# Mutating a minibinder against an Alicyclobacillus peptidase A2 domain protein

Target, a peptidase A2 domain-containing protein from Alicyclobacillus: MNIELRDGLLFVSLTLTHEGVNETIRDLVLDTGAAQSIIDMSAIQSMDVSSRNEDEFVFMSGIGGRESALRKRIDHIQFDSYHMENAHLDFAYLDAHPGINGLLGSDILVSGRFVIDLNKMEVRQEHVK

Starting design, an 84-residue minibinder: QFYFPEPGSPSDAEIDLLVKQARRLILFLFGLKSLSEISDEQLARVRKMAFKMFFSQANLSDEEREVYRKAAELFFEKFVKSIQ

In the starting model, the binder's first two helices lay across the target's strands. Binder Leu18, Leu25, Ile26, Phe28, Met49, Met53 and Phe54 covered a largely hydrophobic surface that included target Met41, Phe57, Phe59, Leu70 and Tyr93. Around it, binder Glu14, Arg24 and Lys52 formed salt bridges with target Arg66, Asp95 and Glu56, respectively.

All structures and binding outcomes here were computed predictions, not experimental measurements. Mutations always refer to the binder, and each mutant was built on the running best and compared with it.

1. Gln1→Ser changed the binder's first residue, which had no stable contact with the target. The calculation showed no real preference, and the starting design remained the running best. Ser1 found no lasting partner either, as might be expected at a free chain end.

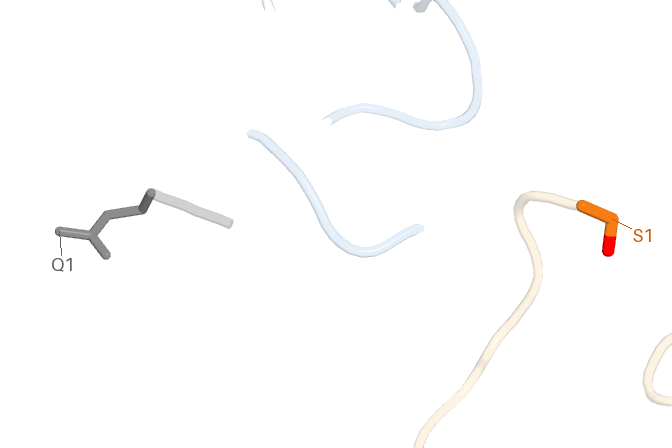
Gln1→Ser, with the old binder overlaid on the new pose and the old side chain gray and the new one orange; target residues, blue in the close-ups, are too distant to appear here. Only one of the repeated predictions is pictured each time, with dashes for its possible hydrogen bonds; the text follows the consensus of the predictions, so the two can differ.

2. Leu18→Asn + Phe28→Leu altered two positions on helix 1's binding face. Leu18 had rested against target Phe59, Glu67 and Ser68, and Phe28 against target Met41 and Leu70. The mutant was inferior by the score and was dropped. It could not be placed reliably on the target. A polar residue at 18 and a smaller one at 28 could each have reduced hydrophobic burial.

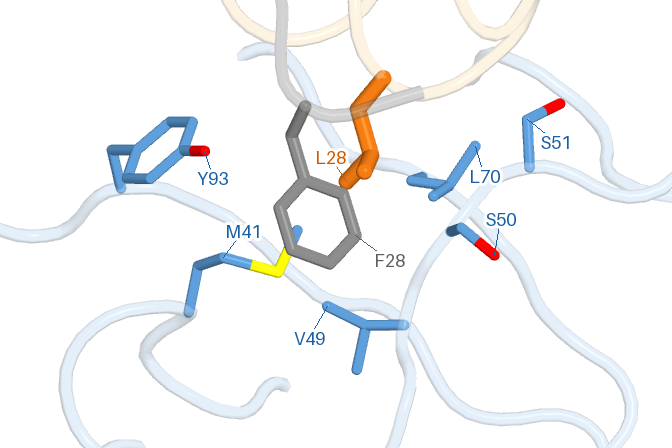
Phe28→Leu, with target Met41, Leu70 and Tyr93.

3. Gln1→Ser + Leu29→Asp paired the terminal change with replacement of a leucine that lay against target Asp55. This mutant was favored by the calculation and became the running best. Asp29 formed a salt bridge with target Lys72 and a backbone hydrogen bond with target Ser51, although it sat near the like charge of Asp55. The binder's N-terminal loop also settled onto the target, with Tyr3 reaching target Ala35, Gln36 and Ile38, while Ser1 made only glancing contact. Since Ser1 alone had been neutral, Asp29 was the likelier cause, plausibly because this polar edge suited a carboxylate better than a leucine.

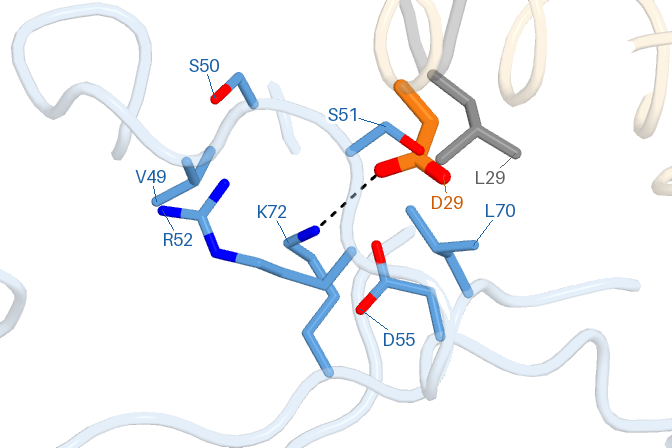
Leu29→Asp, with target Ser51, Asp55, Leu70 and Lys72.

4. Glu6→Asp shortened a loop residue that hydrogen-bonded to target Ser61 and formed a salt bridge with target Arg66. The two designs were about level by the score, so Glu6 stayed. Asp6 preserved both interactions, suggesting that the loop could accommodate a shorter acid.

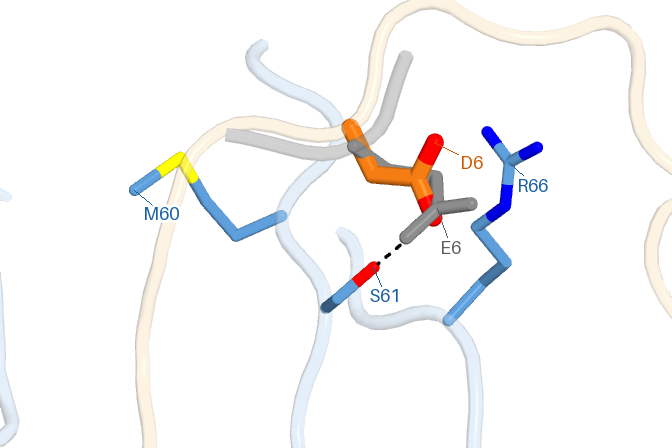
Glu6→Asp, with target Ser61 and Arg66.

5. Leu25→Gln + Met53→Lys replaced two central residues. Leu25 had contacted target Phe57, Ser68, Ala69 and Tyr93, while Met53 had lain along target Phe57, Val58 and Phe59. The pair was predicted to destabilize the complex greatly and was discarded. No dependable binding pose emerged. Burying an amide or a charge against aromatic rings carries a desolvation cost, which either mutation might have incurred.

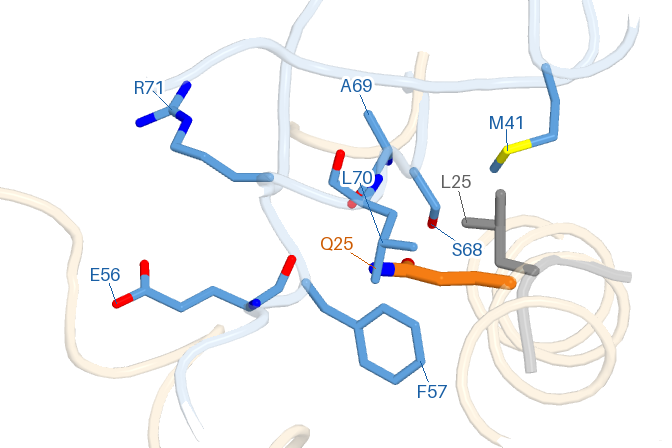
Leu25→Gln, overlaid on the earlier design's pose, with target Phe57, Ser68, Ala69 and Leu70.

6. Phe2→Tyr + Gln21→Lys changed a ring that touched target Gly33 and Ile63 and an amide that hydrogen-bonded to target Ser68, including its backbone. The calculation disfavored the mutant, and neither change was kept. Its placement was uncertain. Lysine cannot accept hydrogen bonds through its side chain as glutamine can, but the added hydroxyl at position 2 might equally have been responsible.

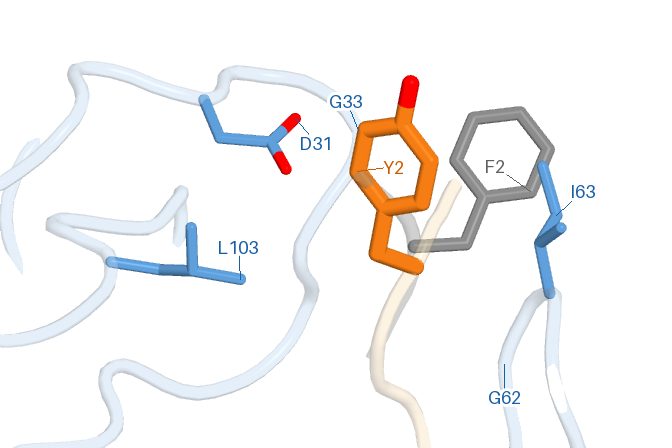
Phe2→Tyr, with target Asp31, Gly33 and Ile63.

7. Gly31→Lys added a side chain just after helix 1, where glycine had made no persistent target contact. The mutant proved superior by the score and took over as the running best. Lys31 formed a salt bridge with target Asp48 and a hydrogen bond to its backbone. The long, positive side chain probably helped by reaching an acidic partner beyond the existing interface.

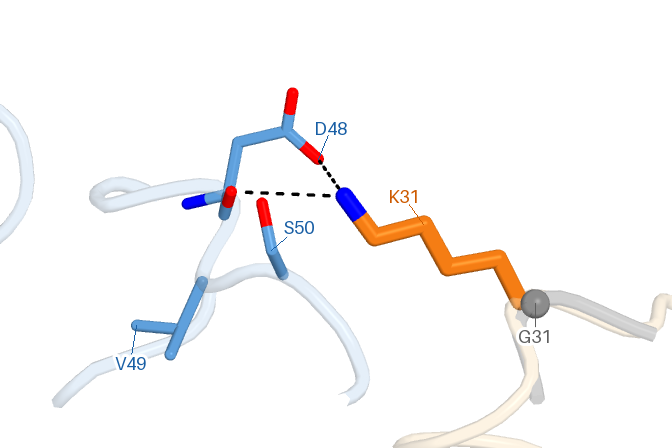
Gly31→Lys, with target Asp48, Val49 and Ser50.

8. Lys52→Asn + Met53→Gly changed neighbors in helix 2. Lys52 had formed a salt bridge with target Glu56, and Met53 had covered target Phe57, Val58 and Phe59. Together the mutations were predicted to stabilize the complex greatly, and both were carried forward. Asn52 hydrogen-bonded to Glu56, while Gly53 only grazed the two phenylalanines. Binder Arg45 gained a hydrogen bond to the backbone of target Asn53, and binder Glu14 lost its salt bridge with target Arg66. Removing bulk may have let the helix seat better, but the contacts did not readily explain so large a gain, and neither mutation was tested alone.

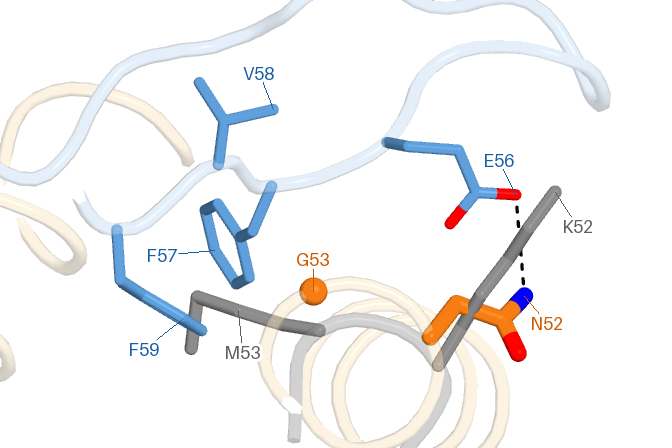
Lys52→Asn + Met53→Gly, with target Glu56, Phe57, Val58 and Phe59.

9. Phe2→Val + Arg45→Tyr replaced the ring beside target Gly33 and Ile63, along with an arginine that paired with target Glu56 and hydrogen-bonded to the backbone of target Asn53 and Asp55. The mutant was far inferior by the score and was rejected. Tyr45 still bonded to the target backbone but could not form the salt bridge. Val2 lost Ile63, and binder Tyr3 lost its backbone bonds to the target. Either the missing charge or the loosened loop could have accounted for the result.

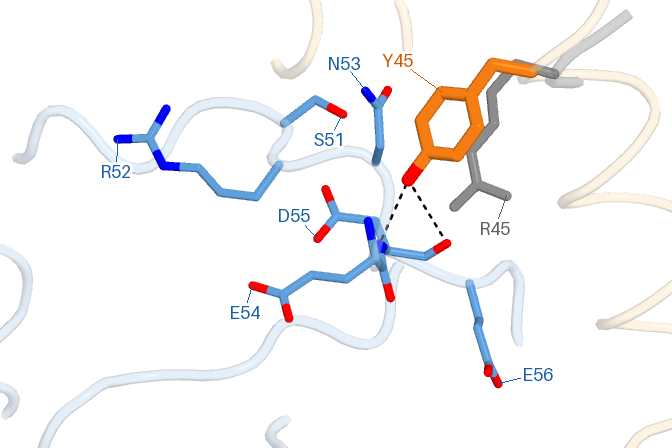
Arg45→Tyr, with target Asn53, Glu54, Asp55 and Glu56.

10. Glu6→Arg + Phe54→Leu reversed the charge of a residue hydrogen-bonded to target Ser61 and shrank one that rested on target Phe59. The calculation strongly disfavored this combination, leaving the running best unchanged. Leu54 still touched Phe59, but Arg6 had no stable partner, and binder Phe2 and Tyr3 lost contacts. Repulsion from target Arg66 may have disturbed the loop, though the loss of the ring at 54 could also have mattered.

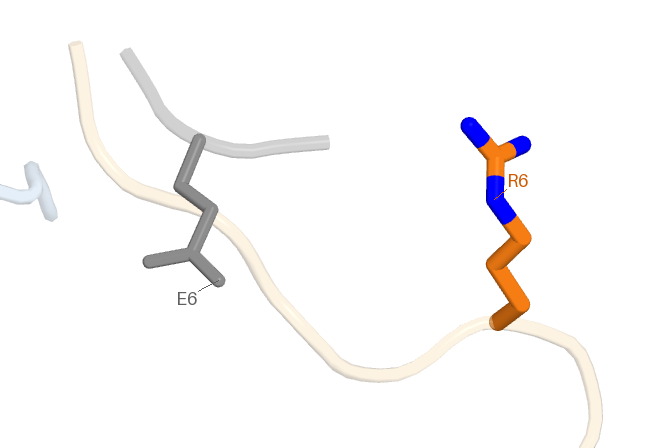
Glu6→Arg, with the old binder overlaid on the new pose and no target residue near enough to draw.

11. Phe75→Leu altered a helix 3 residue that contacted both target Phe57 and Phe59. This mutation was predicted to destabilize the complex and was not retained. Leu75 reached only Phe59, suggesting that the larger ring was needed to span the aromatic pair.

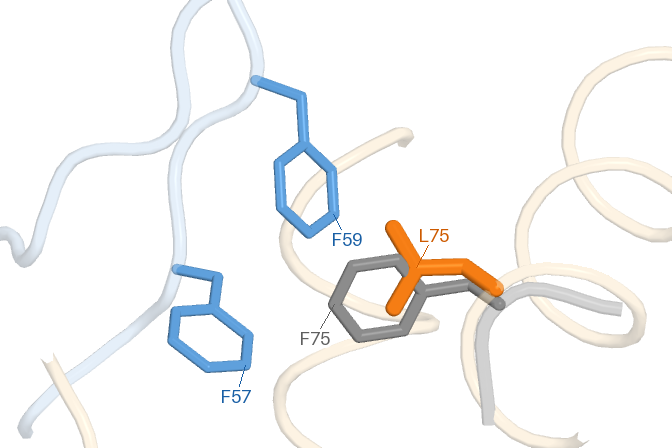
Phe75→Leu, with target Phe57 and Phe59.

12. Phe30→Thr changed the end of helix 1, where the ring lay against target Ser51. By the score the mutant was far inferior, so Phe30 stayed. Thr30 made no lasting target contact, and the distant binder Tyr3 lost its backbone bonds to target Gly33 and Ala35. The local loss seemed too small to explain the outcome. Phe30 may also have supported the binder's own fold.

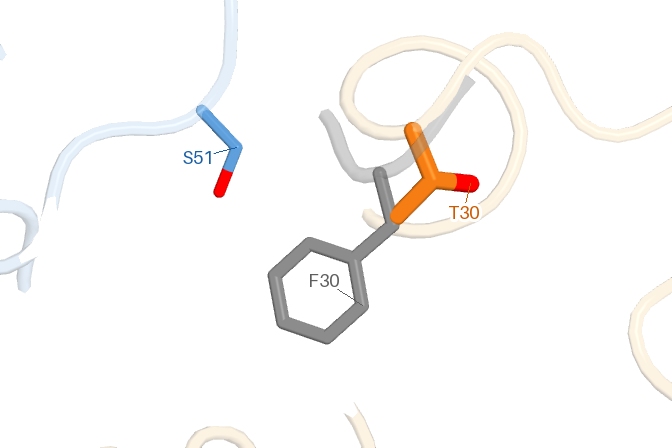
Phe30→Thr, with target Ser51.

13. Gln21→Asn + Met49→Ile shortened an amide bonded to the backbone of target Arg66 and Ser68, and introduced branching at a residue lying on target Glu56 and Phe57. The pair was heavily disfavored by the calculation and was set aside. Ile49 kept those contacts and added a backbone hydrogen bond to Phe57, whereas Asn21 scarcely reached its former partners. The shorter amide was the more obvious suspect, although its effect was not isolated.

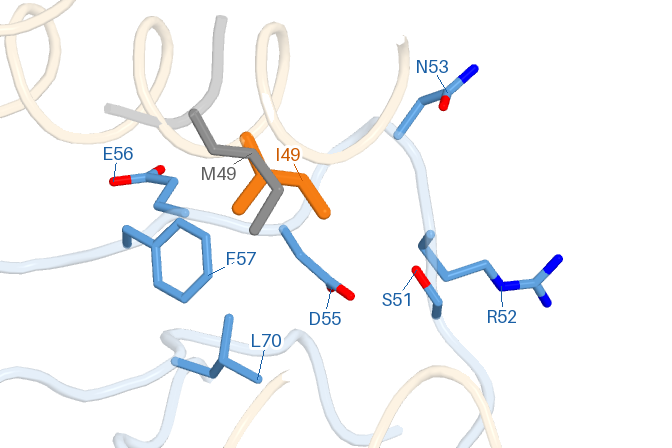
Met49→Ile, with target Asp55, Glu56 and Phe57.

14. Tyr3→Leu replaced the most extensively engaged residue of the N-terminal loop. Tyr3 had made backbone hydrogen bonds with target Gly33 and Ala35, nestled among target Ala34, Gln36, Ile38, Met60 and Glu67, and hydrogen-bonded to target Asp90. The mutant was inferior by the score and was dropped. Leu3 retained only Met60, and neighboring binder residues lost contacts too. The ring and its hydroxyl probably anchored the whole loop.

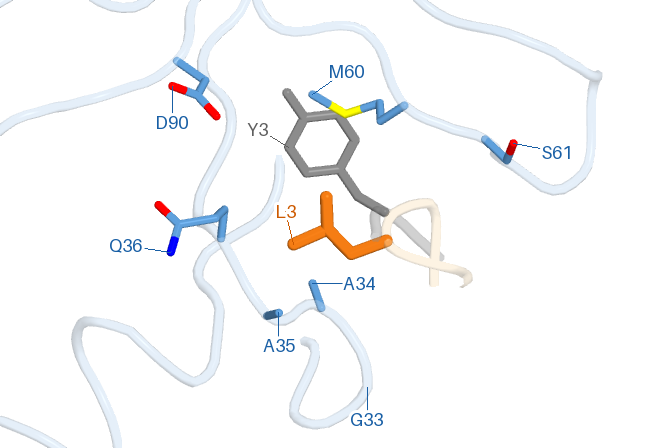
Tyr3→Leu, with target Gly33, Ala35, Gln36, Met60 and Asp90.

15. Phe4→Pro + Asp29→Glu changed a residue whose backbone bonded to that of target Ser61 and lengthened the acid paired with target Lys72. No appreciable change in stability was predicted, and the running best stood. Glu29 kept the salt bridge. Pro4, which has no backbone NH, lost the Ser61 bond, but binder Ser1 and Phe2 made new hydrogen bonds to target Asp31, Gly33 and Ala35. This rearrangement may have offset the loop's losses.

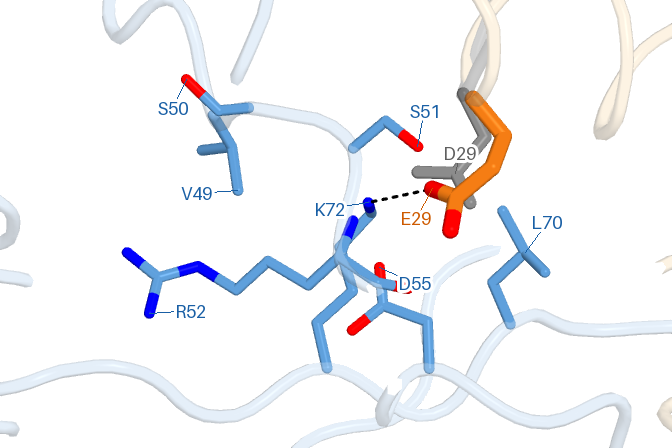
Asp29→Glu, made alongside Phe4→Pro, with target Ser51, Asp55 and Lys72.

16. Glu6→Val + Gln21→Val put hydrophobic side chains in place of residues that hydrogen-bonded to target Ser61 and to the backbone of target Arg66 and Ser68, respectively. A large destabilization was predicted, and the mutant was discarded. Val6 still touched Ser61 and Val21 touched Ser68, but the hydrogen bonds were gone. Nonpolar contact apparently could not replace them at one or both positions.

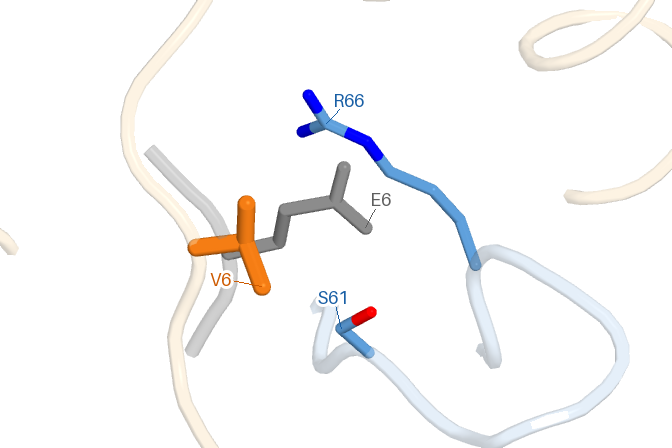
Glu6→Val, with target Ser61 and Arg66.

17. Asp29→Glu + Ala50→Pro lengthened the partner of target Lys72 and changed a helix 2 alanine that lightly touched target Phe57 and Phe59. The calculation strongly disfavored the pair, and it was not kept. Glu29 again held the salt bridge, while Pro50 only brushed Phe57 and binder Ala22 lost contact with that ring. Because Glu29 had been tolerated in mutant 15, distortion of the helix by proline was the likelier explanation.

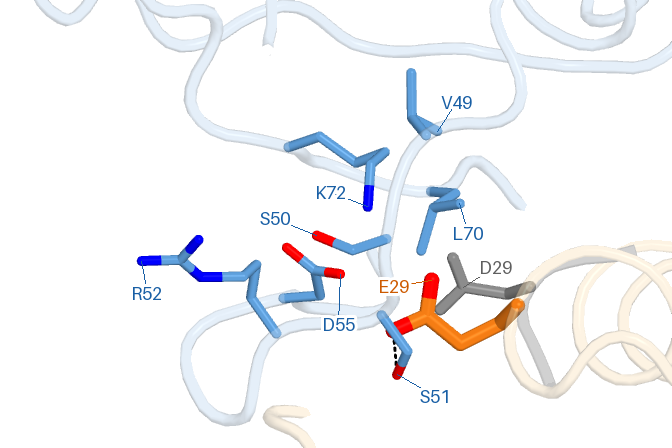
Asp29→Glu, made alongside Ala50→Pro, with target Ser51, Asp55, Leu70 and Lys72.

The best design overall was mutant 8, carrying Gln1→Ser + Leu29→Asp + Gly31→Lys + Lys52→Asn + Met53→Gly. It was far superior to the starting design by the score, and its interface was predicted with confidence.

Final design: SFYFPEPGSPSDAEIDLLVKQARRLILFDFKLKSLSEISDEQLARVRKMAFNGFFSQANLSDEEREVYRKAAELFFEKFVKSIQ

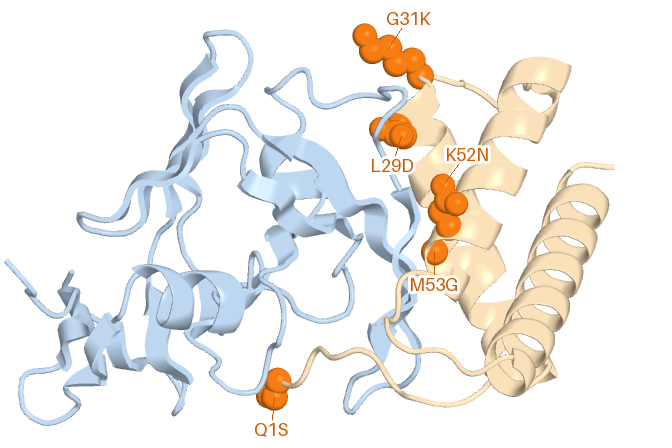
The final complex, with the target pale blue, the binder pale orange and the side chains that differ from the start shown as orange spheres.

For this target, the predictions favored a hydrophobic center with well-matched polar partners around it. Binder Leu18, Leu25, Ile26, Met49, Phe54 and Phe75 covered target Phe57 and Phe59, and binder Phe28 met target Met41. The clearest individual preferences were for phenylalanine over leucine at binder position 75, phenylalanine over threonine at 30, and tyrosine over leucine at 3, where it reached target Asp90. More bulk was not always preferred, since glycine at 53 was strongly favored together with asparagine at 52.

At the edges, the calculations favored lysine at binder position 31 for target Asp48 and an acid at 29 for target Lys72. Paired mutations also supported keeping Arg45 beside target Glu56, Gln21 within reach of the target backbone at Arg66 and Ser68, and glutamate or aspartate at 6 beside target Ser61. They argued against polar replacements on the hydrophobic face of helix 1, proline within helix 2, and changes that pulled the N-terminal loop away from the target. Finally, an extra salt bridge did not guarantee a predicted gain: the one between binder Glu14 and target Arg66 was absent from the best design and returned in several strongly disfavored mutants.